The surface this nanobody covers is mostly helical, with a short loop along one edge, and it mixes hydrophobic side chains with charged ones. It belongs to a YbjN domain-containing protein from Streptosporangiaceae.

Target sequence: MAMPSYDLDVLRAAFPAWSLFCSDAGVFYATRRGVHLRNADIDKGLRQTVSANDAETFVSLLRDQTRMAVRS

Starting binder: QVQLVESGGGLVQAGGSLRLSCAASGFTGSTPEDAWFRRAPGKEREFVAAISAITGNTFYTDSVKGRFTISRDHAKNTVSLQMNSLRPEDTAVYYCARIVIITSGGRLSLPMYWGQGTRVTVSA

The predicted pose of the binder on its target:
């Protein structure tokens, strides 16, 4: 059975610092635009890419990452 | 239908404490984040604190770090804000907010719902 495809434009507007993608298998991906993380950033929990199998987890990860970045 | 109701506001002297509570009802589906915002007289609404429903991580604006603590009781569907060492500049109407994920017609959206607010006044 083909996984559903979502229009992510609302999420792209909510998370403009990220490039968002949903695969044919229904997995959500987000990669930071134009940012190279240093090891210290990664140690604090910042990630270049996040992925999740469902929208709730995906949005939670993105919100966490966005709030961490705003602080630095 | 869906409802967020704040309580616990009041008048307190500087250095005092208050605990705000937000009761949520009628929400179905995914609610990945709860937050507190505040609006001081003559100012725009500003972020205070947030908690992720999935990760449990908490976030605070710099001016309240170390003084305020957000927490969530998933069993009672409530979110709380413990406010210690209050200052006159914390005077504001405090609002509970909740992000909801809605899926409709192959589109995801993230509406934010707000409570009515509870007033906190911190006197010198």
């Amino acid at each position: 059975m083909a996984m559903p495809s979502y229009d992510l434009d609302v999420l792209r507007a909510a998370f403009p610092a990220w490039s968002l993608f949903c695969s044919d298998a229904g997995v959500f991906y987000a990669t930071r635009r134009g940012v190279h993380l240093r090891n210290a950033d990664i140690d604090k929990g910042l990630r270049q890419t996040v992925s999740a199998n469902d929208a709730e987890t995906f949005v939670s990860l993105l919100r966490d990452q966005t709030r961490m970045a705003v602080r630095s | 239908q869906v409802q967020l109701v704040e309580s616990g506001g009041g008048l307190v002297q500087a250095g005092g404490s208050l605990r705000l509570s937000c009761a949520a009802s009628g929400f179905t589906g995914s609610t990945p984040e709860d937050a507190w915002f505040r609006r001081a007289p003559g100012k725009e609404r500003e972020f205070v604190a947030a908690i992720s429903a999935i990760t449990g991580n908490t976030f605070y604006t710099d001016s309240v770090k170390g003084r305020f603590t957000i927490s969530r009781d998933h069993a009672k569907n409530t979110v709380s804000l413990q406010m210690n060492s209050l200052r006159p500049e914390d005077t504001a109407v405090y609002y509970c907010a909740r992000i909801v994920i809605i899926t409709s017609g192959g589109r995801l959206s993230l509406p934010m719902y707000w409570g009515q607010g509870t007033r906190v006044t911190v006197s010198a």

All structures and outcomes here are computed, and none has been confirmed by experiment. Residues are numbered sequentially along each chain, without an antibody scheme. Each round alters the working design, the best binder so far, and is compared with it.

What happens with N57Q and L110V, when N57 in CDR2 hydrogen-bonds to target D64 and L110 in CDR3 rests against target V59? Predicted binding is weaker, so the starting binder stays. The variant cannot be placed reliably, and either the longer amide or the shorter hydrophobic side chain could be responsible.

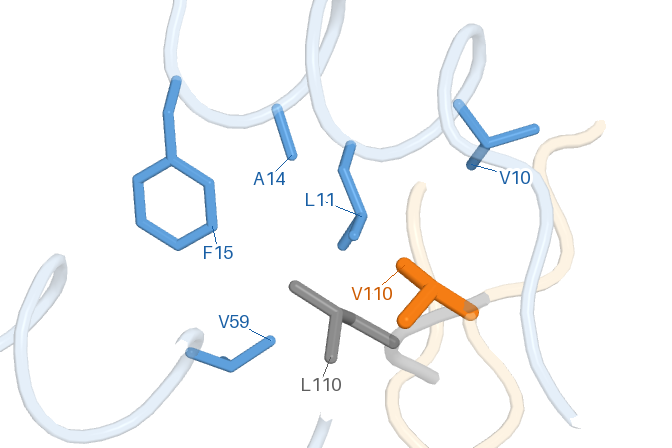
L110V is shown near target L11, F15 and V59, with the old side chain gray, the new one orange and target residues blue. Only one of the repeated predictions is pictured each time, with dashes for its possible hydrogen bonds; the text goes by what most predictions agree on, which may be fewer bonds.

How does G106R fare at a CDR3 glycine that only grazes target S5, Y6 and D7? Computed binding goes down, and glycine is kept. The pose is uncertain, but arginine may crowd the target's loop or restrict a bend that glycine allows.

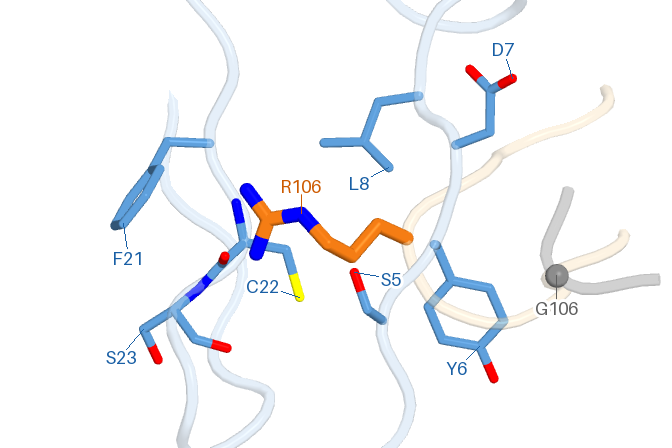
G106R is overlaid on the earlier pose beside target S5, Y6 and D7.

What about S104R and L108P in CDR3, where S104 has no steady partner and L108 leans on target Y6 and L11? The pair makes a poorer predicted binder and is dropped. No dependable pose emerges, though proline could both reduce hydrophobic contact and distort the loop.

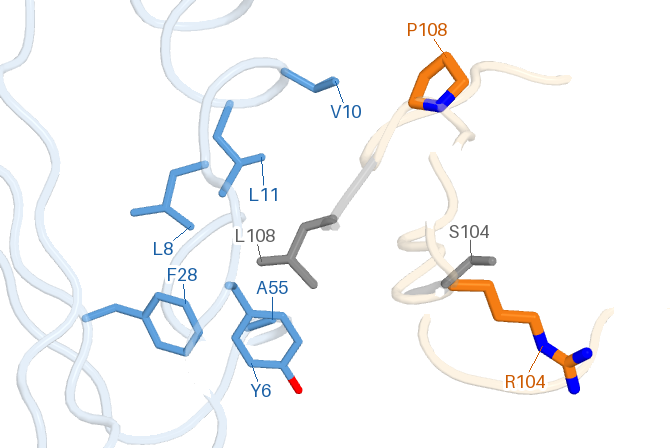
L108P and S104R are overlaid on the earlier pose near target Y6 and L11.

N57 hydrogen-bonds to target D64, and R107 in CDR3 brushes target Y6, so what do N57D and R107Y do? The predicted effect is negative, and neither is kept. Placement is unclear, but aspartate beside the target's acidic D64 would plausibly be repelled.

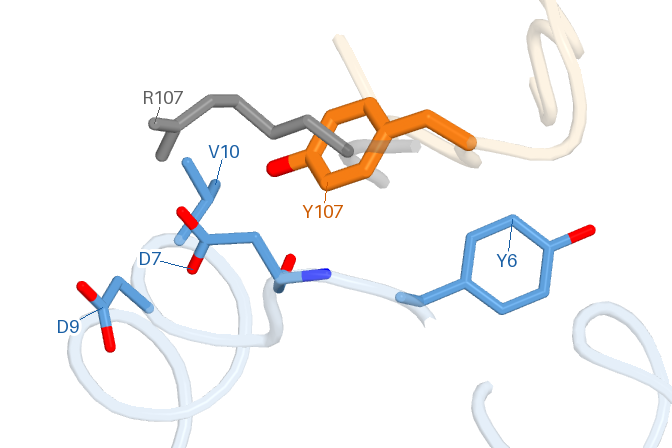
R107Y is overlaid on the earlier pose near target Y6 and D7.

What follows from S30N and T31V in CDR1, where S30 hydrogen-bonds to target E56 and T31 just reaches it? The pair is predicted to be tolerated, and the working design stands. Asparagine preserves the hydrogen bond and packing, while valine makes no steady contact, which may be why little changes.

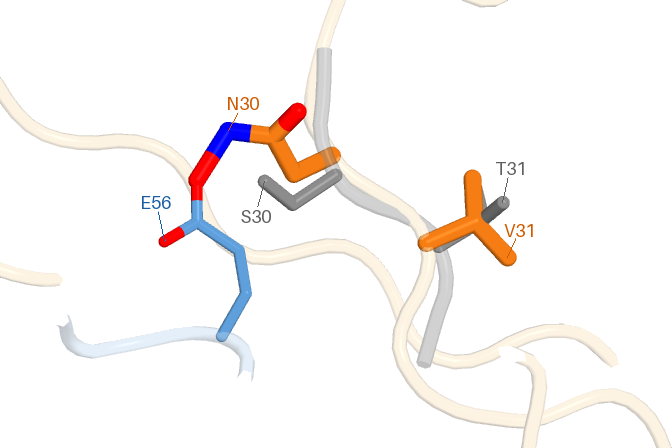
S30N and T31V are shown with target E56.

Does I99L matter, at a CDR3 residue lying against target R63? Predicted binding is stronger, and L99 joins the working design. Leucine meets the same arginine, while binder P32 loosens its contact with target V59. The different branching may fit better, although the contacts do not explain the gain.

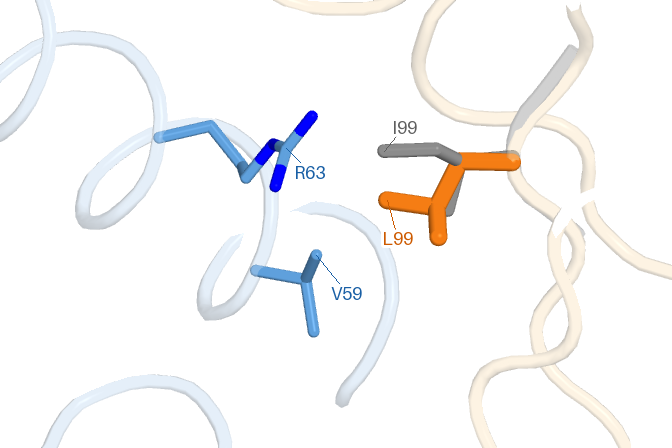
I99L is shown with target V59 and R63.

What does M112Y do at a CDR3 position that scarcely meets target R63? It is predicted to be damaging here, so methionine remains. With no reliable pose, the cause is unresolved.

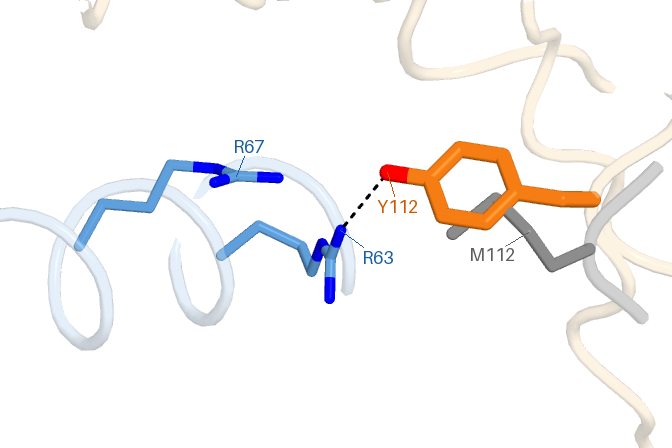
M112Y is shown with target R63 and R67.

And T31N, where the binder's threonine only skims target E56? Computed binding is about level, and T31 stays. Asparagine is equally peripheral, though binder P32 now settles against target V59 and S60. Position 31 seems to contribute little.

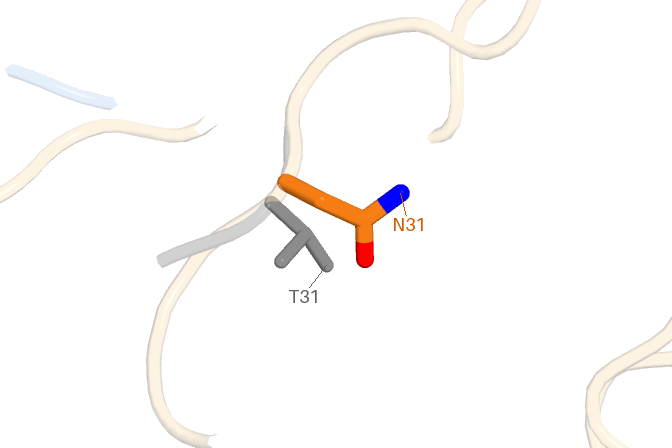
T31N is shown with no target residue close enough to draw.

How do F59M and R107I fare, when F59 in CDR2 lies across target D64, R67 and M68, and R107 now forms a salt bridge with target D7? Predicted binding is far weaker, and both are discarded. The pose is unreliable; losing the aromatic surface, the charge pair or both could account for the fall.

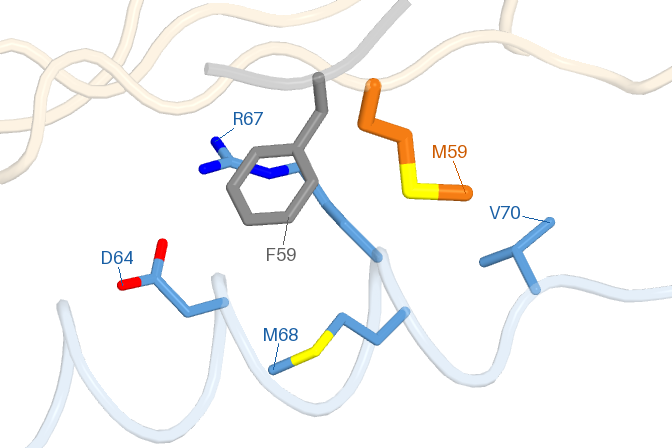
F59M is shown with target D64, R67 and M68.

What comes of I54T and T103S, given that I54 in CDR2 covers target E56, T57 and S60, and T103 in CDR3 touches target Y6? Computed binding goes down, so neither is retained. T54 gains a hydrogen bond to target S60 but leaves E56, S103 has no steady partner, and binder G106 loses its backbone hydrogen bond to target D7. The new bond apparently cannot repay these losses.

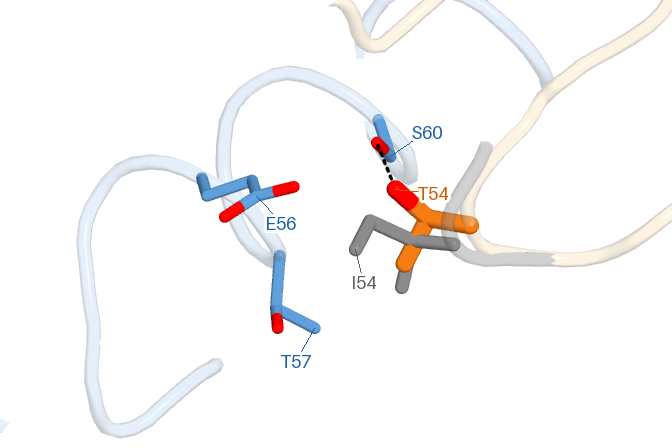
I54T is shown with target E56, T57 and S60.

P32 in CDR1 lightly touches target E56, V59 and S60, while F59 spans target D64, R67 and M68, so what of P32I with F59Y? Predicted binding is essentially unchanged, and the working design stands. I32 presses against target E56 and V59, and Y59 hydrogen-bonds to target D64 but leaves M68. The binder also loses its bonds to target D7 and the packing of T55 against target D64, so gains and losses may cancel.

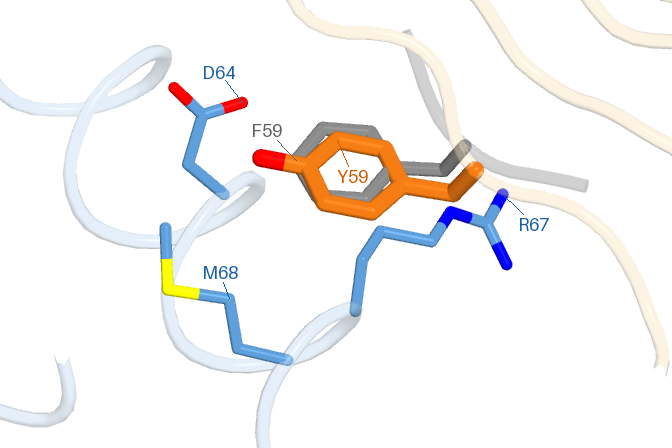
F59Y is shown with target D64, R67 and M68.

What do S30D and I54R bring, where S30 hydrogen-bonds to target E56 and I54 covers target E56, T57 and S60? The result is a far poorer predicted binder and is set aside. No trustworthy pose is available, but aspartate may repel target E56, and arginine may fit badly in isoleucine's place.

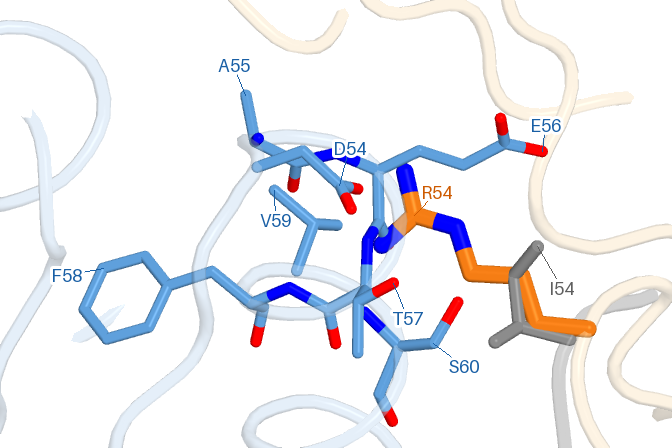
I54R is overlaid on the earlier pose near target E56, T57 and S60.

How about P32L and I101L, with P32 only grazing the target helix and I101 in CDR3 resting on its E56 and V59? Computed binding goes up, and both are carried forward. L32 sits against target E56 and V59, while L101 shifts to target A55 and E56. Together they seem to cover the helix more fully, though their shares cannot be separated.

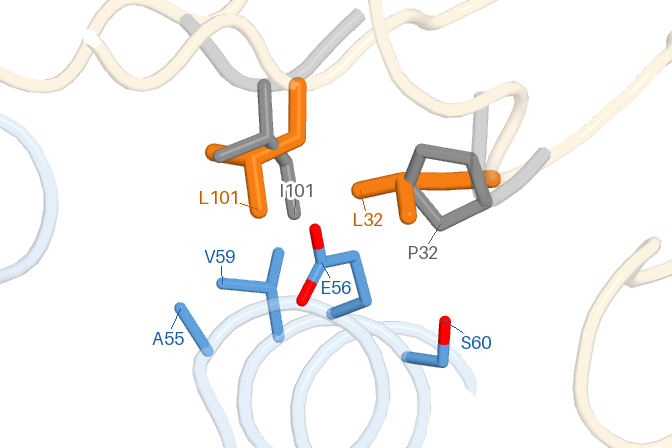
I101L and P32L are shown with target A55, E56, V59 and S60.

What results from L101I and L110Q, when L101 contacts target A55 and E56, and L110 contacts target L11 and V59? The predicted effect is strongly negative, and both leucines stay. The binder adopts a different pose, with I101 against target T31 and Q110 against target F21. A polar amide probably suits the original hydrophobic patch poorly, although the reversal at 101 may contribute.

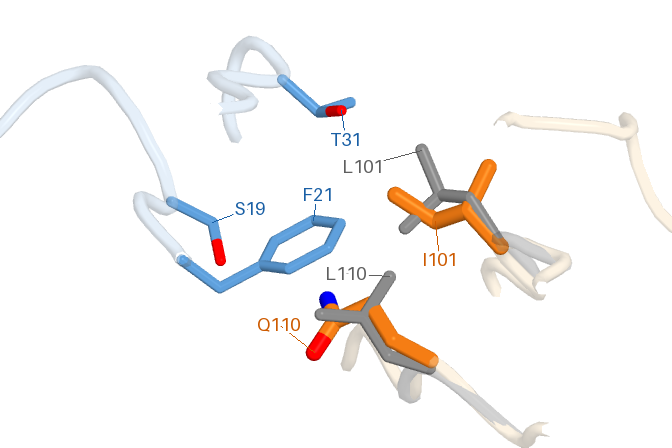
L110Q and L101I are shown near target S19, F21 and T31, with the old binder overlaid on the new pose.

What happens when L32I, at a residue lying against target E56 and V59, accompanies M112Y, at one barely reaching target R63? The pair is predicted to be advantageous and enters the working design. I32 keeps the same partners, Y112 skims target R63 and R67, and binder L101 gains contact with target V59. Since M112Y alone is unfavorable in an earlier background, either isoleucine supplies the benefit or tyrosine's effect depends on its surroundings.

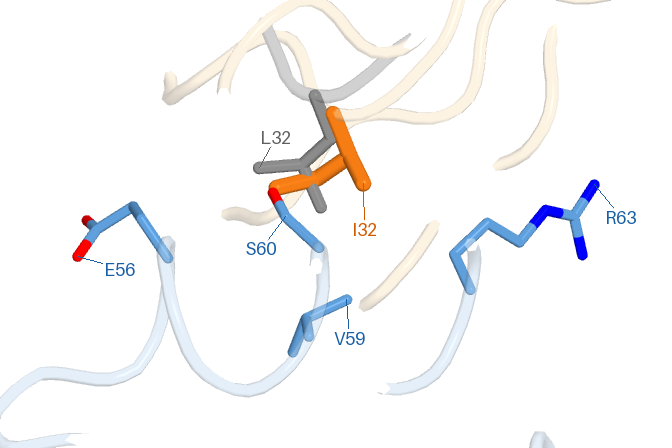
L32I is shown with target E56, V59, S60 and R63.

How do I32T and S52E fare, with I32 against target E56 and V59, and S52 in CDR2 just touching target S60 and D64? Computed binding goes down sharply, and the pair is dropped. T32 retains only target V59. E52 lies against target R63 and D64 and forms a salt bridge with R67, while binder K65 nears the like-charged target R71. Lost hydrophobic contact and charge repulsion may outweigh the added contacts.

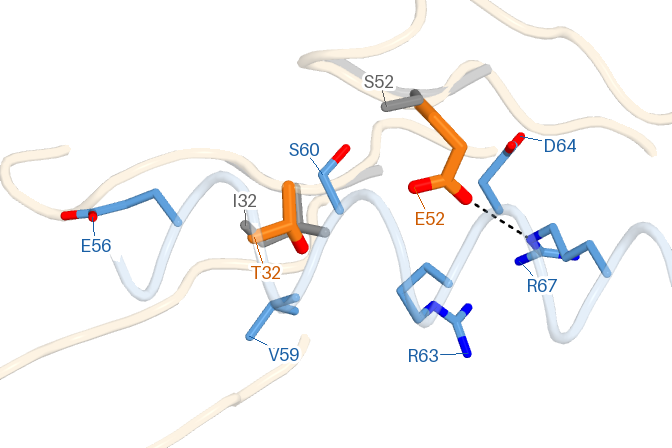
I32T and S52E are shown with target E56, V59, R63, D64 and R67.

What about I54Y and L101E, where I54 now rests on target S60 and L101 on target A55, E56 and V59? Predicted binding is much weaker, and the working design is unchanged. The variant has no dependable pose, but glutamate would put a negative charge near target E56, and tyrosine may be too bulky.

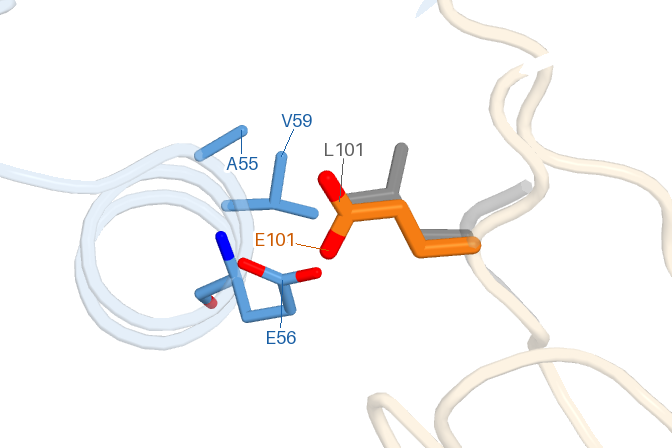
L101E is overlaid on the earlier pose near target A55, E56 and V59.

The best design overall carries P32I, I99L, I101L and M112Y, and it is a far better predicted binder than the start, with a confidently modelled interface.

Final sequence: QVQLVESGGGLVQAGGSLRLSCAASGFTGSTIEDAWFRRAPGKEREFVAAISAITGNTFYTDSVKGRFTISRDHAKNTVSLQMNSLRPEDTAVYYCARLVLITSGGRLSLPYYWGQGTRVTVSA

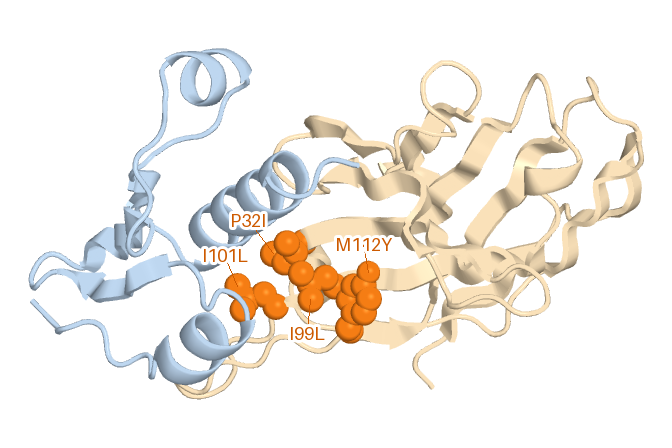
The whole final complex is shown with the target pale blue, the binder pale orange and side chains that differ from the start as orange spheres.

The predictions favor a binder that covers target A55, E56 and V59 with aliphatic side chains at 32 and 101, and sets leucine at 99 against target R63. Binder T103, L108 and L110 extend the contact over target Y6, L11 and F15, while I54 rests on target S60 and an aromatic ring at 59 lies across target D64 and R67. Polar partners surround this packing: a neutral hydrogen-bonding residue at 30 for target E56, T55 and N57 for target D64, and E33 for target R63 and R67.

The predictions disfavor arginine in place of binder G106. With less certainty, because these substitutions come in pairs, they also argue against acidic residues facing target E56 or D64, polar replacements for the hydrophobic contacts, and proline at 108. A new hydrogen bond or salt bridge is no assurance of stronger predicted binding when packing is lost along the way.